User: The target is the outer-membrane lipoprotein LolB from Chromohalobacter salexigens: CASQAPSPDQSRDRGDWEAQIERLQTLDAWSLAGKVGLRTNEGSESANIDWQQRPDTYRILISGPFGAGRTLLTGRPGAVTLTNGEGRFEAETPEALMEQQLGWSLPISALDYWVRGLPAPEGGERIEHDEQGFPQQLRQFGWTIEYRDWTRADTLWMPRRLVMTYGELRATLVANQWQLLSDT

The starting binder is a nanobody, numbered sequentially along its chain: DVQLVESGGGLVQPGGSLRLSCVASGFTFYLSPMGWVRQAPGKGLEWVSEIGYMGRTYYADSVKGRFAISRDNAKNTLYLQMNRLKPEDTAVYYCARGELRRGEIDYAGQGTQVTVSS

Predicted starting complex, target first:
């Protein structure tokens, strides 16, 4: 049936990664909608994630199936607010608030870079590349990030599926939709 | 520039205690795995301890139960509390950033001497 038609050209070519690195590094406004799955020794859970990034601020909404269990994280470096059904909480970093309120945390300031396929600044990173020259595995800050799939967004290749591990913690992020925003 | 400055070493009798400090600058300390490696006279580097994201700690078998690693992210400072010291703990102790359990040192300080003898 026609529903099985091949997708448009989605092959990544050698050189595409090198050609886009600077644009990814300067991309400071974007949004990502998708899912995050979390697995620990204590169990597993999943949530929807809606992340809006701007040069000075961010807004990350984490919610359960059908919108249940909503957590909103907003902030800038040094000033973070988490809002959920129990109230509004403030801290200097998002990681502490997430741990307190969700029972898990991801390093949001580094994840900002990792979701774009980039290492975060100021950390010794180690990157292995696939046959097309794209990041396949990034190790940084004690985390291992495996880039399992890439998708085309406008003129850039963006990660679609990341598997991130730290000890027993395993987080899988699937970016179902990217919006790359221009500076206005 | 990354800088790691150790202090707190010295001469101590067997069974004694020392607390090493390491002040860090030039990188995002609270996200970085940090730890201690040591080099005894005439030997190679030996991993001692690591503390990582959100304070999870790891120890080499030779120091487990006697040493305690900690960090103060507000002061960008790493600590190693060393108790029940033995002559075999004599070494230069280096503060380091990296996945030390994997033998991967991104940066290391100048070291501080610890000598355990009667």
């Amino acid at each position: 049936c026609a529903s099985q038609a091949p997708s448009p050209d989605q092959s990544r070519d050698r050189g595409d990664w090198e050609a886009q690195i600077e644009r990814l590094q300067t991309l400071d406004a974007w949004s990502l909608a998708g899912k995050v799955g979390l697995r620990t020794n204590e169990g597993s859970e999943s949530a929807n994630i809606d992340w809006q990034q701007r040069p000075d601020t961010y807004r990350i909404l984490i919610s359960g199936p059908f919108g249940a269990g909503r957590t909103l994280l907003t902030g800038r470096p040094g000033a973070v607010t988490l809002t959920n059904g129990e109230g509004r909480f403030e801290a200097e970093t998002p990681e502490a608030l997430m741990e307190q309120q969700l029972g898990w945390s991801l390093p949001i300031s580094a994840l900002d870079y990792w979701v774009r396929g980039l290492p975060a600044p100021e950390g010794g990173e180690r990157i292995e590349h696939d046959e097309q020259g794209f990041p396949q595995q990034l190790r940084q800050f004690g985390w291992t990030i495996e880039y399992r799939d890439w998708t085309r967004a406008d003129t850039l290749w963006m990660p679609r599926r990341l598997v991130m591990t730290y000890g027993e913690l395993r987080a899988t992020l699937v970016a179902n939709q990217w919006q790359l925003l221009s500076d206005t | 520039d990354v800088q790691l400055v150790e202090s707190g070493g010295g001469l101590v009798q067997p069974g004694g205690s020392l607390r090493l400090s390491c002040v860090a600058s030039g990188f995002t300390f609270y996200l970085s795995p940090m730890g201690w490696v040591r080099q005894a006279p005439g030997k190679g580097l030996e991993w001692v301890s690591e503390i990582g994201y959100m304070g999870r700690t790891y120890y080499a078998d030779s120091v487990k139960g006697r040493f305690a690693i900690s960090r103060d992210n507000a002061k960008n400072t790493l600590y190693l509390q060393m108790n029940r010291l033995k002559p075999e703990d004599t070494a230069v102790y280096y503060c380091a950033r990296g996945e030390l359990r994997r033998g991967e040192i991104d940066y290391a300080g100048q070291g501080t001497q610890v000598t355990v003898s009667s």

All structures, and all effects of mutations on binding, are computed rather than measured.

Is the binder variant with Glu104→Gly and Asp106→Gln an upgrade?

Expert: No, it is a predicted downgrade. In the starting binder, Glu104 forms salt bridges with the target's Arg126 and Arg139, and Asp106 also pairs with Arg126. Both mutations remove a negative charge, which probably matters opposite these arginines. The variant cannot be placed on the target reliably, so its contacts are unknown. The starting design remains the baseline.

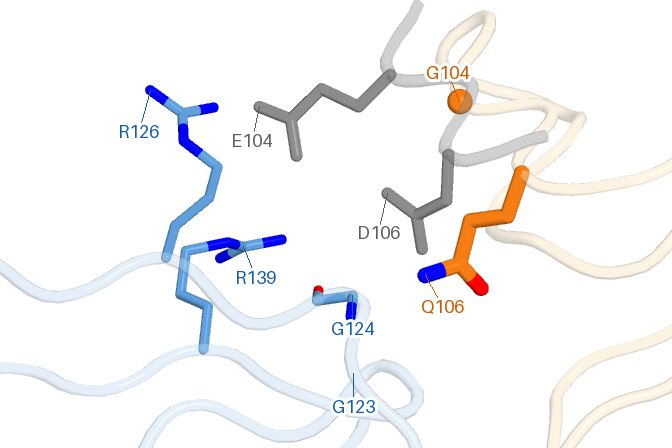
Glu104→Gly and Asp106→Gln near target Arg126 and Arg139, with old side chains in gray, new ones in orange and target residues in blue. Only one of the repeated predictions is pictured each time, with dashes for its possible hydrogen bonds; the description keeps to bonds found in a majority of the models.

User: What is the expected outcome of Thr28→Ser relative to the baseline?

Expert: Binding is likely comparable. Threonine hydrogen-bonds to Glu122, in a target loop, through both its side chain and its backbone. Serine keeps the side-chain bond and rests against Glu122, though the backbone bond is lost. Threonine's methyl group appears dispensable, and the baseline is unchanged.

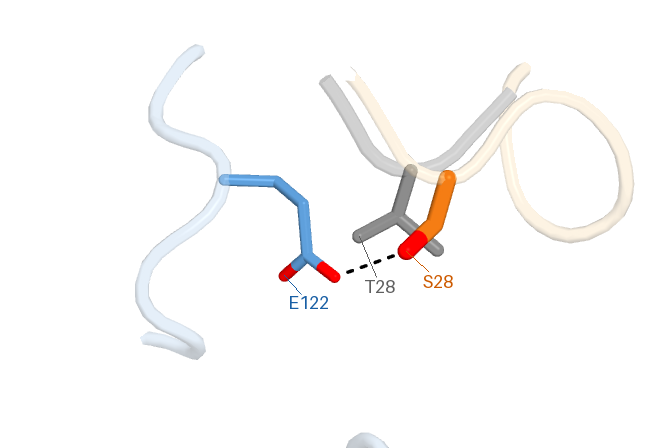
Thr28→Ser beside target Glu122.

User: Is Thr28→Ser together with Tyr30→His likely to harm binding?

Expert: No, it is predicted to be beneficial. Tyr30 lies against the target's Thr93 and Glu95 and hydrogen-bonds to its Ser109. Histidine keeps the first two contacts but bonds to Glu95 instead, and the binder's Leu31 now meets that helix residue too. Ser28 makes both of threonine's bonds to target Glu122.

Since serine alone changes little, histidine probably supplies the gain, perhaps because its smaller ring fits better beside Glu95. Both mutations enter the baseline.

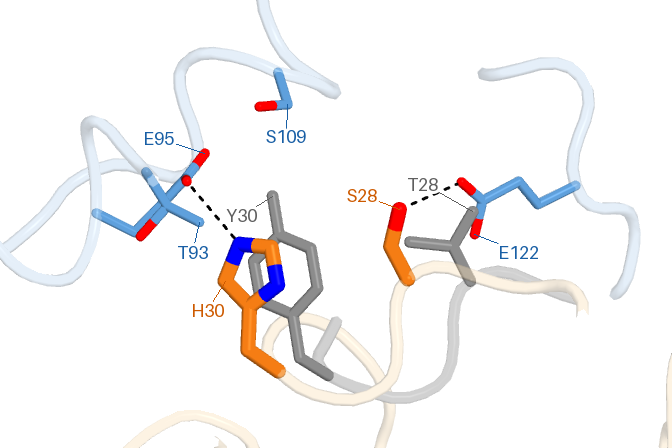
Tyr30→His and Thr28→Ser with target Thr93, Glu95, Ser109 and Glu122.

User: Would a variant with His30→Tyr and Met54→Gly be preferred for engaging the target?

Expert: No, the baseline is predicted to bind better and is kept. The restored tyrosine hydrogen-bonds to the target's Glu95 and Ser109, but binder Leu31 loses its contact with Glu95. Glycine gives up methionine's contact with target Tyr166, which binder Arg56 now touches. Poorer packing may outweigh the added hydrogen bond, although the two mutations cannot be separated here.

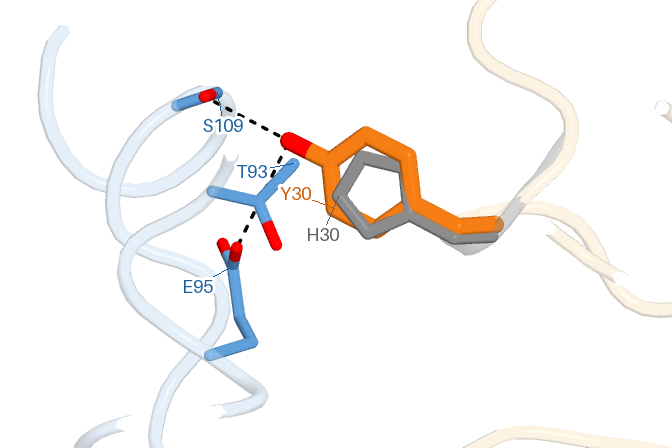
His30→Tyr with target Thr93, Glu95 and Ser109.

User: Is Pro33→Met an upgrade?

Expert: No, it is modelled as a large downgrade. Proline sits against the ring of target Phe141, whereas methionine leaves it for the target's Gly142 and Tyr166. Elsewhere, binder Ser28 loses its backbone bond to target Glu122, while binder Met54 gains one to Tyr166. Losing the nonpolar contact with Phe141 is a plausible cause. Pro33 stays.

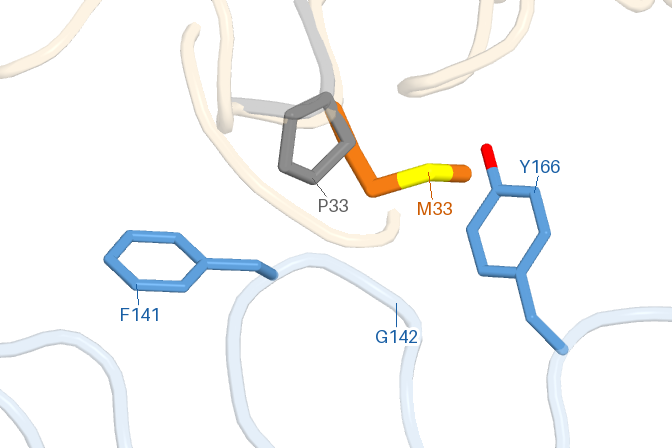
Pro33→Met among target Phe141, Gly142 and Tyr166.

User: How is Phe27→His with Ser32→Ala expected to compare with the baseline?

Expert: Binding is expected to improve. Phe27 only grazes target Glu122, while His27 hydrogen-bonds to it through the backbone. Ser32 hardly reaches target Phe141, while the less polar alanine settles against its ring. The binder's Ser28 also gains contact with Phe141, its Tyr53 bonds to the backbone of target Ser105, and its Arg56 meets target Tyr166. Either mutation could be responsible, and both are carried forward.

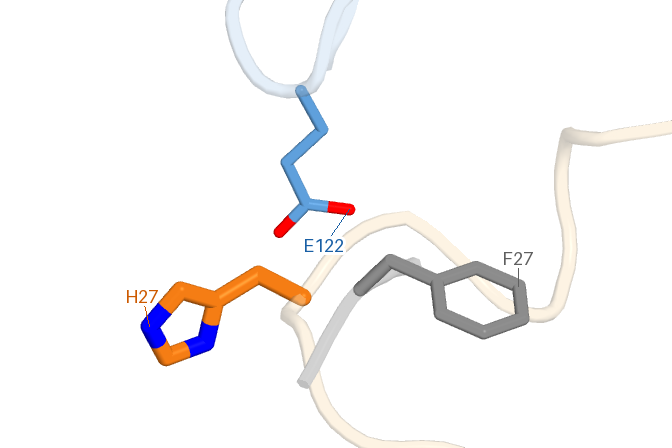
Phe27→His beside target Glu122.

User: Is His30→Thr likely to be harmful?

Expert: Yes, it is predicted to harm binding. Histidine touches the target's Thr93 and Glu95 and hydrogen-bonds to the latter, but threonine makes no lasting contact. It is probably too short to span the gap. Binder Leu31 also loses touch with Glu95, and the baseline stands.

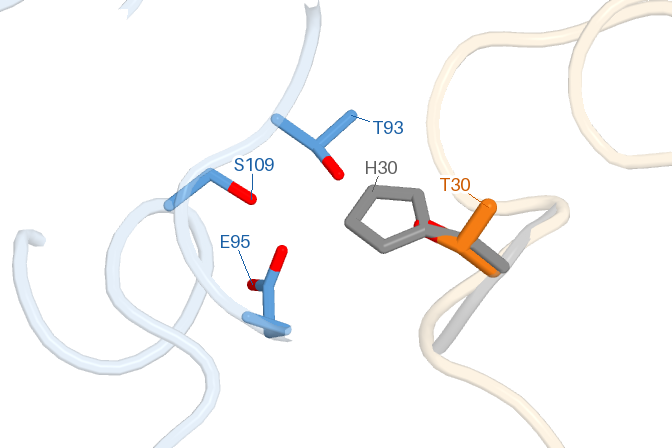
His30→Thr with target Thr93, Glu95 and Ser109.

User: Would His30→Ser be preferred over the baseline?

Expert: No, the baseline is computed to bind better. Like threonine, serine loses histidine's contacts with target Thr93 and Glu95, and binder Arg56 again parts from target Tyr166. This supports the idea that position 30 needs reach as well as a hydrogen-bonding group. His30 is retained.

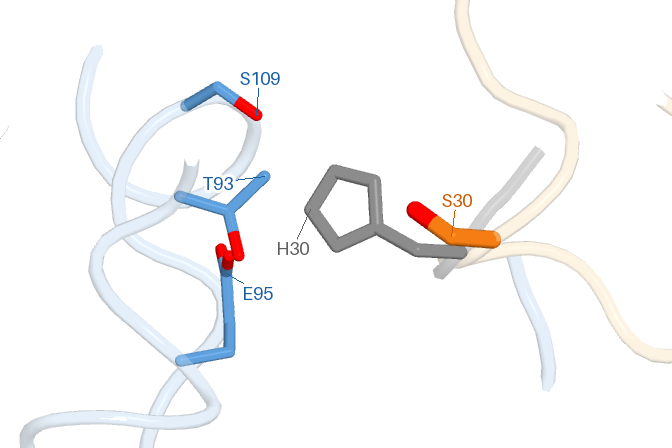
His30→Ser with target Thr93, Glu95 and Ser109.

User: Is Gly26→His an upgrade?

Expert: No, the prediction is more of a sidegrade. Either residue only brushes target Glu122, so the added ring seems to have little to engage. Other shifts may cancel out: binder Arg56 gains a salt bridge with target Glu168, for example, while binder Arg97 loses one with Glu122. The mutation is not kept.

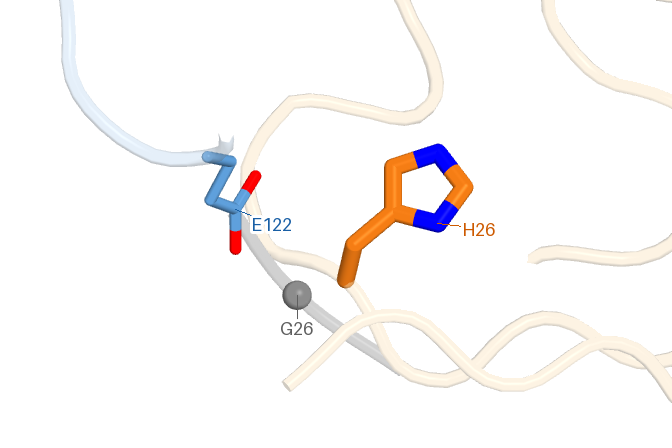
Gly26→His near target Glu122.

User: Give the expected outcome of His30→Gln with Asp106→Ser.

Expert: Binding is expected to be greatly impaired. Glutamine only skims the target's Thr93 and Glu95 and lacks histidine's hydrogen bond. Serine loses aspartate's salt bridge with target Arg126 and most of its contact with target Gly124. Weakening two separate polar anchors could explain the size of the drop, though the share of each is unknown. The baseline holds.

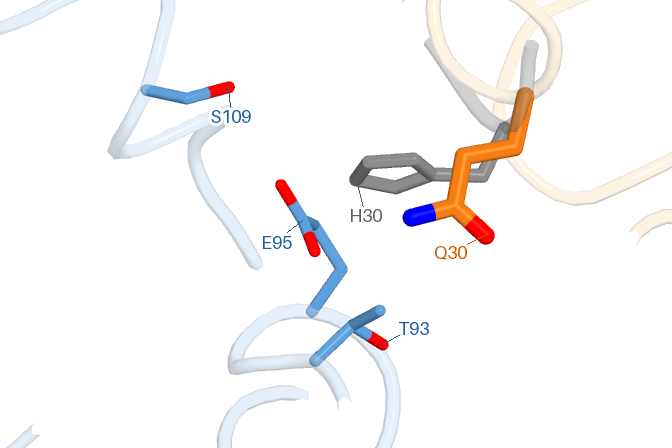
His30→Gln with target Thr93, Glu95 and Ser109.

User: Is His30→Ser with Tyr53→Leu likely to harm binding?

Expert: Yes, the predicted harm is large. Tyr53 nestles among the target's Glu95, Ser105, Pro107, Trp143 and Tyr166, and hydrogen-bonds to Ser105. Leucine keeps only the contacts with Trp143 and Tyr166, including a backbone bond to the latter. Ser30 again finds no stable partner.

The result is worse than with serine alone, which suggests that tyrosine's ring and hydroxyl matter in this partly aromatic, partly polar site. Neither mutation is adopted.

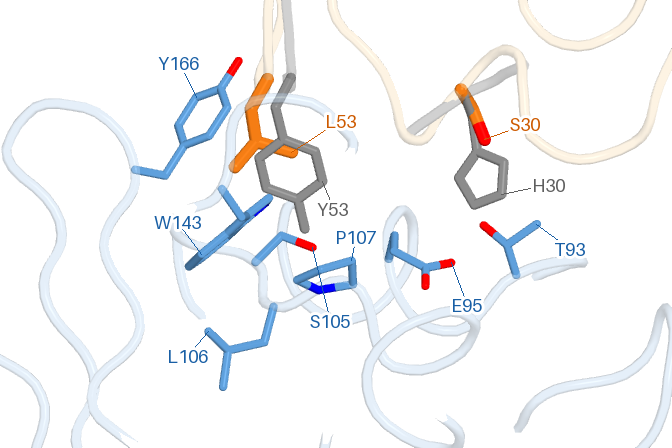
Tyr53→Leu and His30→Ser with target Thr93, Glu95, Ser105, Pro107, Trp143 and Tyr166.

User: Would the Arg56→Asp variant be preferred for engaging the target?

Expert: Yes, it is predicted to bind far better. Arginine simply leans on target Tyr166, whereas aspartate keeps that contact and adds a hydrogen bond. Nearby, binder Met54 now lies against the target's Trp143 and Tyr166, and binder Arg102 gains contact with target Arg139. A short carboxylate is a good partner for a tyrosine hydroxyl and may let the loop sit more snugly on the aromatic patch. This variant becomes the baseline.

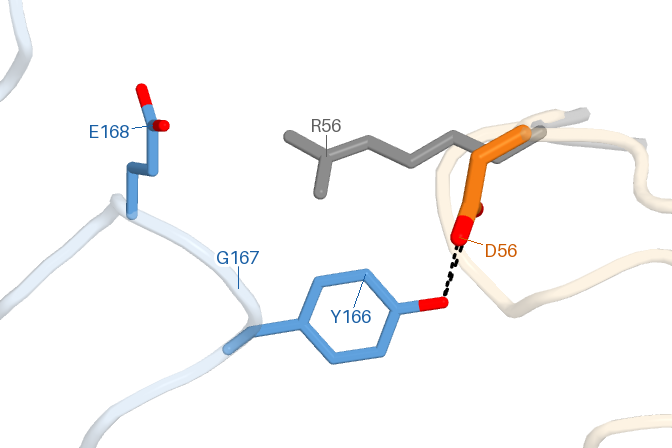
Arg56→Asp beside target Tyr166, Gly167 and Glu168.

User: Is Tyr53→Leu with Glu104→Tyr an upgrade?

Expert: No, it is a large predicted downgrade. Leucine again holds on to target Trp143 and Tyr166 but loses the rest of tyrosine's contacts, including hydrogen bonds to target Ser105 and Leu106. Tyr104 rests against target Arg126 in place of glutamate's salt bridge with target Arg139, and binder Asp106 loses its bridge to Arg126. Both sites plausibly contribute, and the baseline is unchanged.

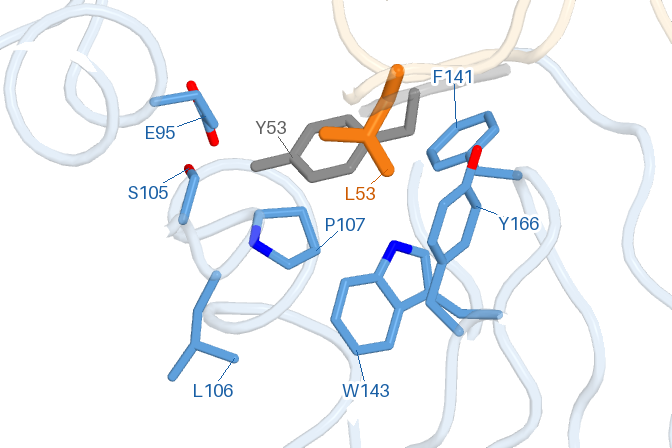
Tyr53→Leu among target Glu95, Ser105, Leu106, Pro107, Trp143 and Tyr166.

User: What is expected of Pro33→Leu relative to the baseline?

Expert: Predicted binding is comparable. Leucine preserves proline's contact with target Phe141 and also reaches the target's Gly142 and Tyr166. In exchange, binder Ala32 loses Phe141 and binder Glu99 loses Gly142. Staying on Phe141 may be why leucine is tolerated where methionine is not. The baseline keeps proline.

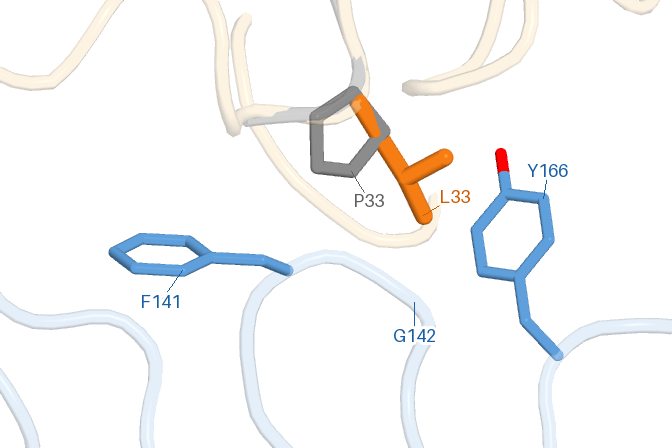
Pro33→Leu among target Phe141, Gly142 and Tyr166.

User: Which design comes out best overall, and what does this target want from a binder?

Expert: The best carries Phe27→His, Thr28→Ser, Tyr30→His, Ser32→Ala and Arg56→Asp, and is predicted to bind far better than the starting design. Its sequence is: DVQLVESGGGLVQPGGSLRLSCVASGHSFHLAPMGWVRQAPGKGLEWVSEIGYMGDTYYADSVKGRFAISRDNAKNTLYLQMNRLKPEDTAVYYCARGELRRGEIDYAGQGTQVTVSS

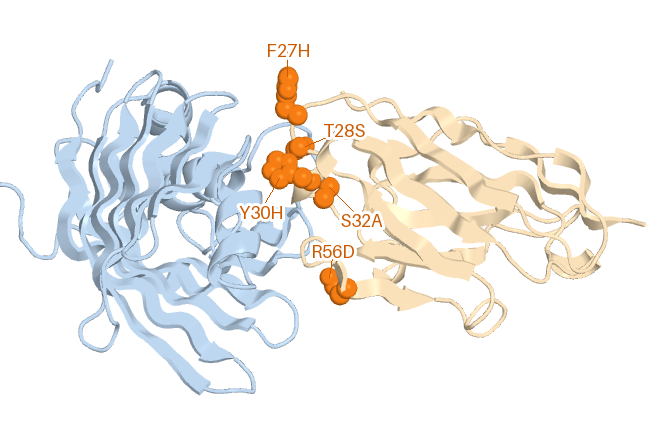
The whole final complex, with the target in pale blue, the binder in pale orange and side chains that differ from the start as orange spheres.

The predictions favor close packing on the target's aromatic residues, supported by well-placed polar groups. On the binder, that means tyrosine at 53 to reach from target Trp143 and Tyr166 to the Ser105 loop, with Met54 alongside and a short acid at 56 to bond with Tyr166. Nonpolar side chains at 31 to 33 cover target Phe141.

Histidine is the favored residue tried at 30, opposite target Glu95, while binder His27 and Ser28 hold target Glu122 with hydrogen bonds. Acids at 99, 104 and 106 complement the target's Arg139 and Arg126.

The predictions disfavor short side chains at 30, methionine at 33, and combinations that replace Tyr53 with leucine, strip the side chain from 54 or remove the negative charge at 104 or 106.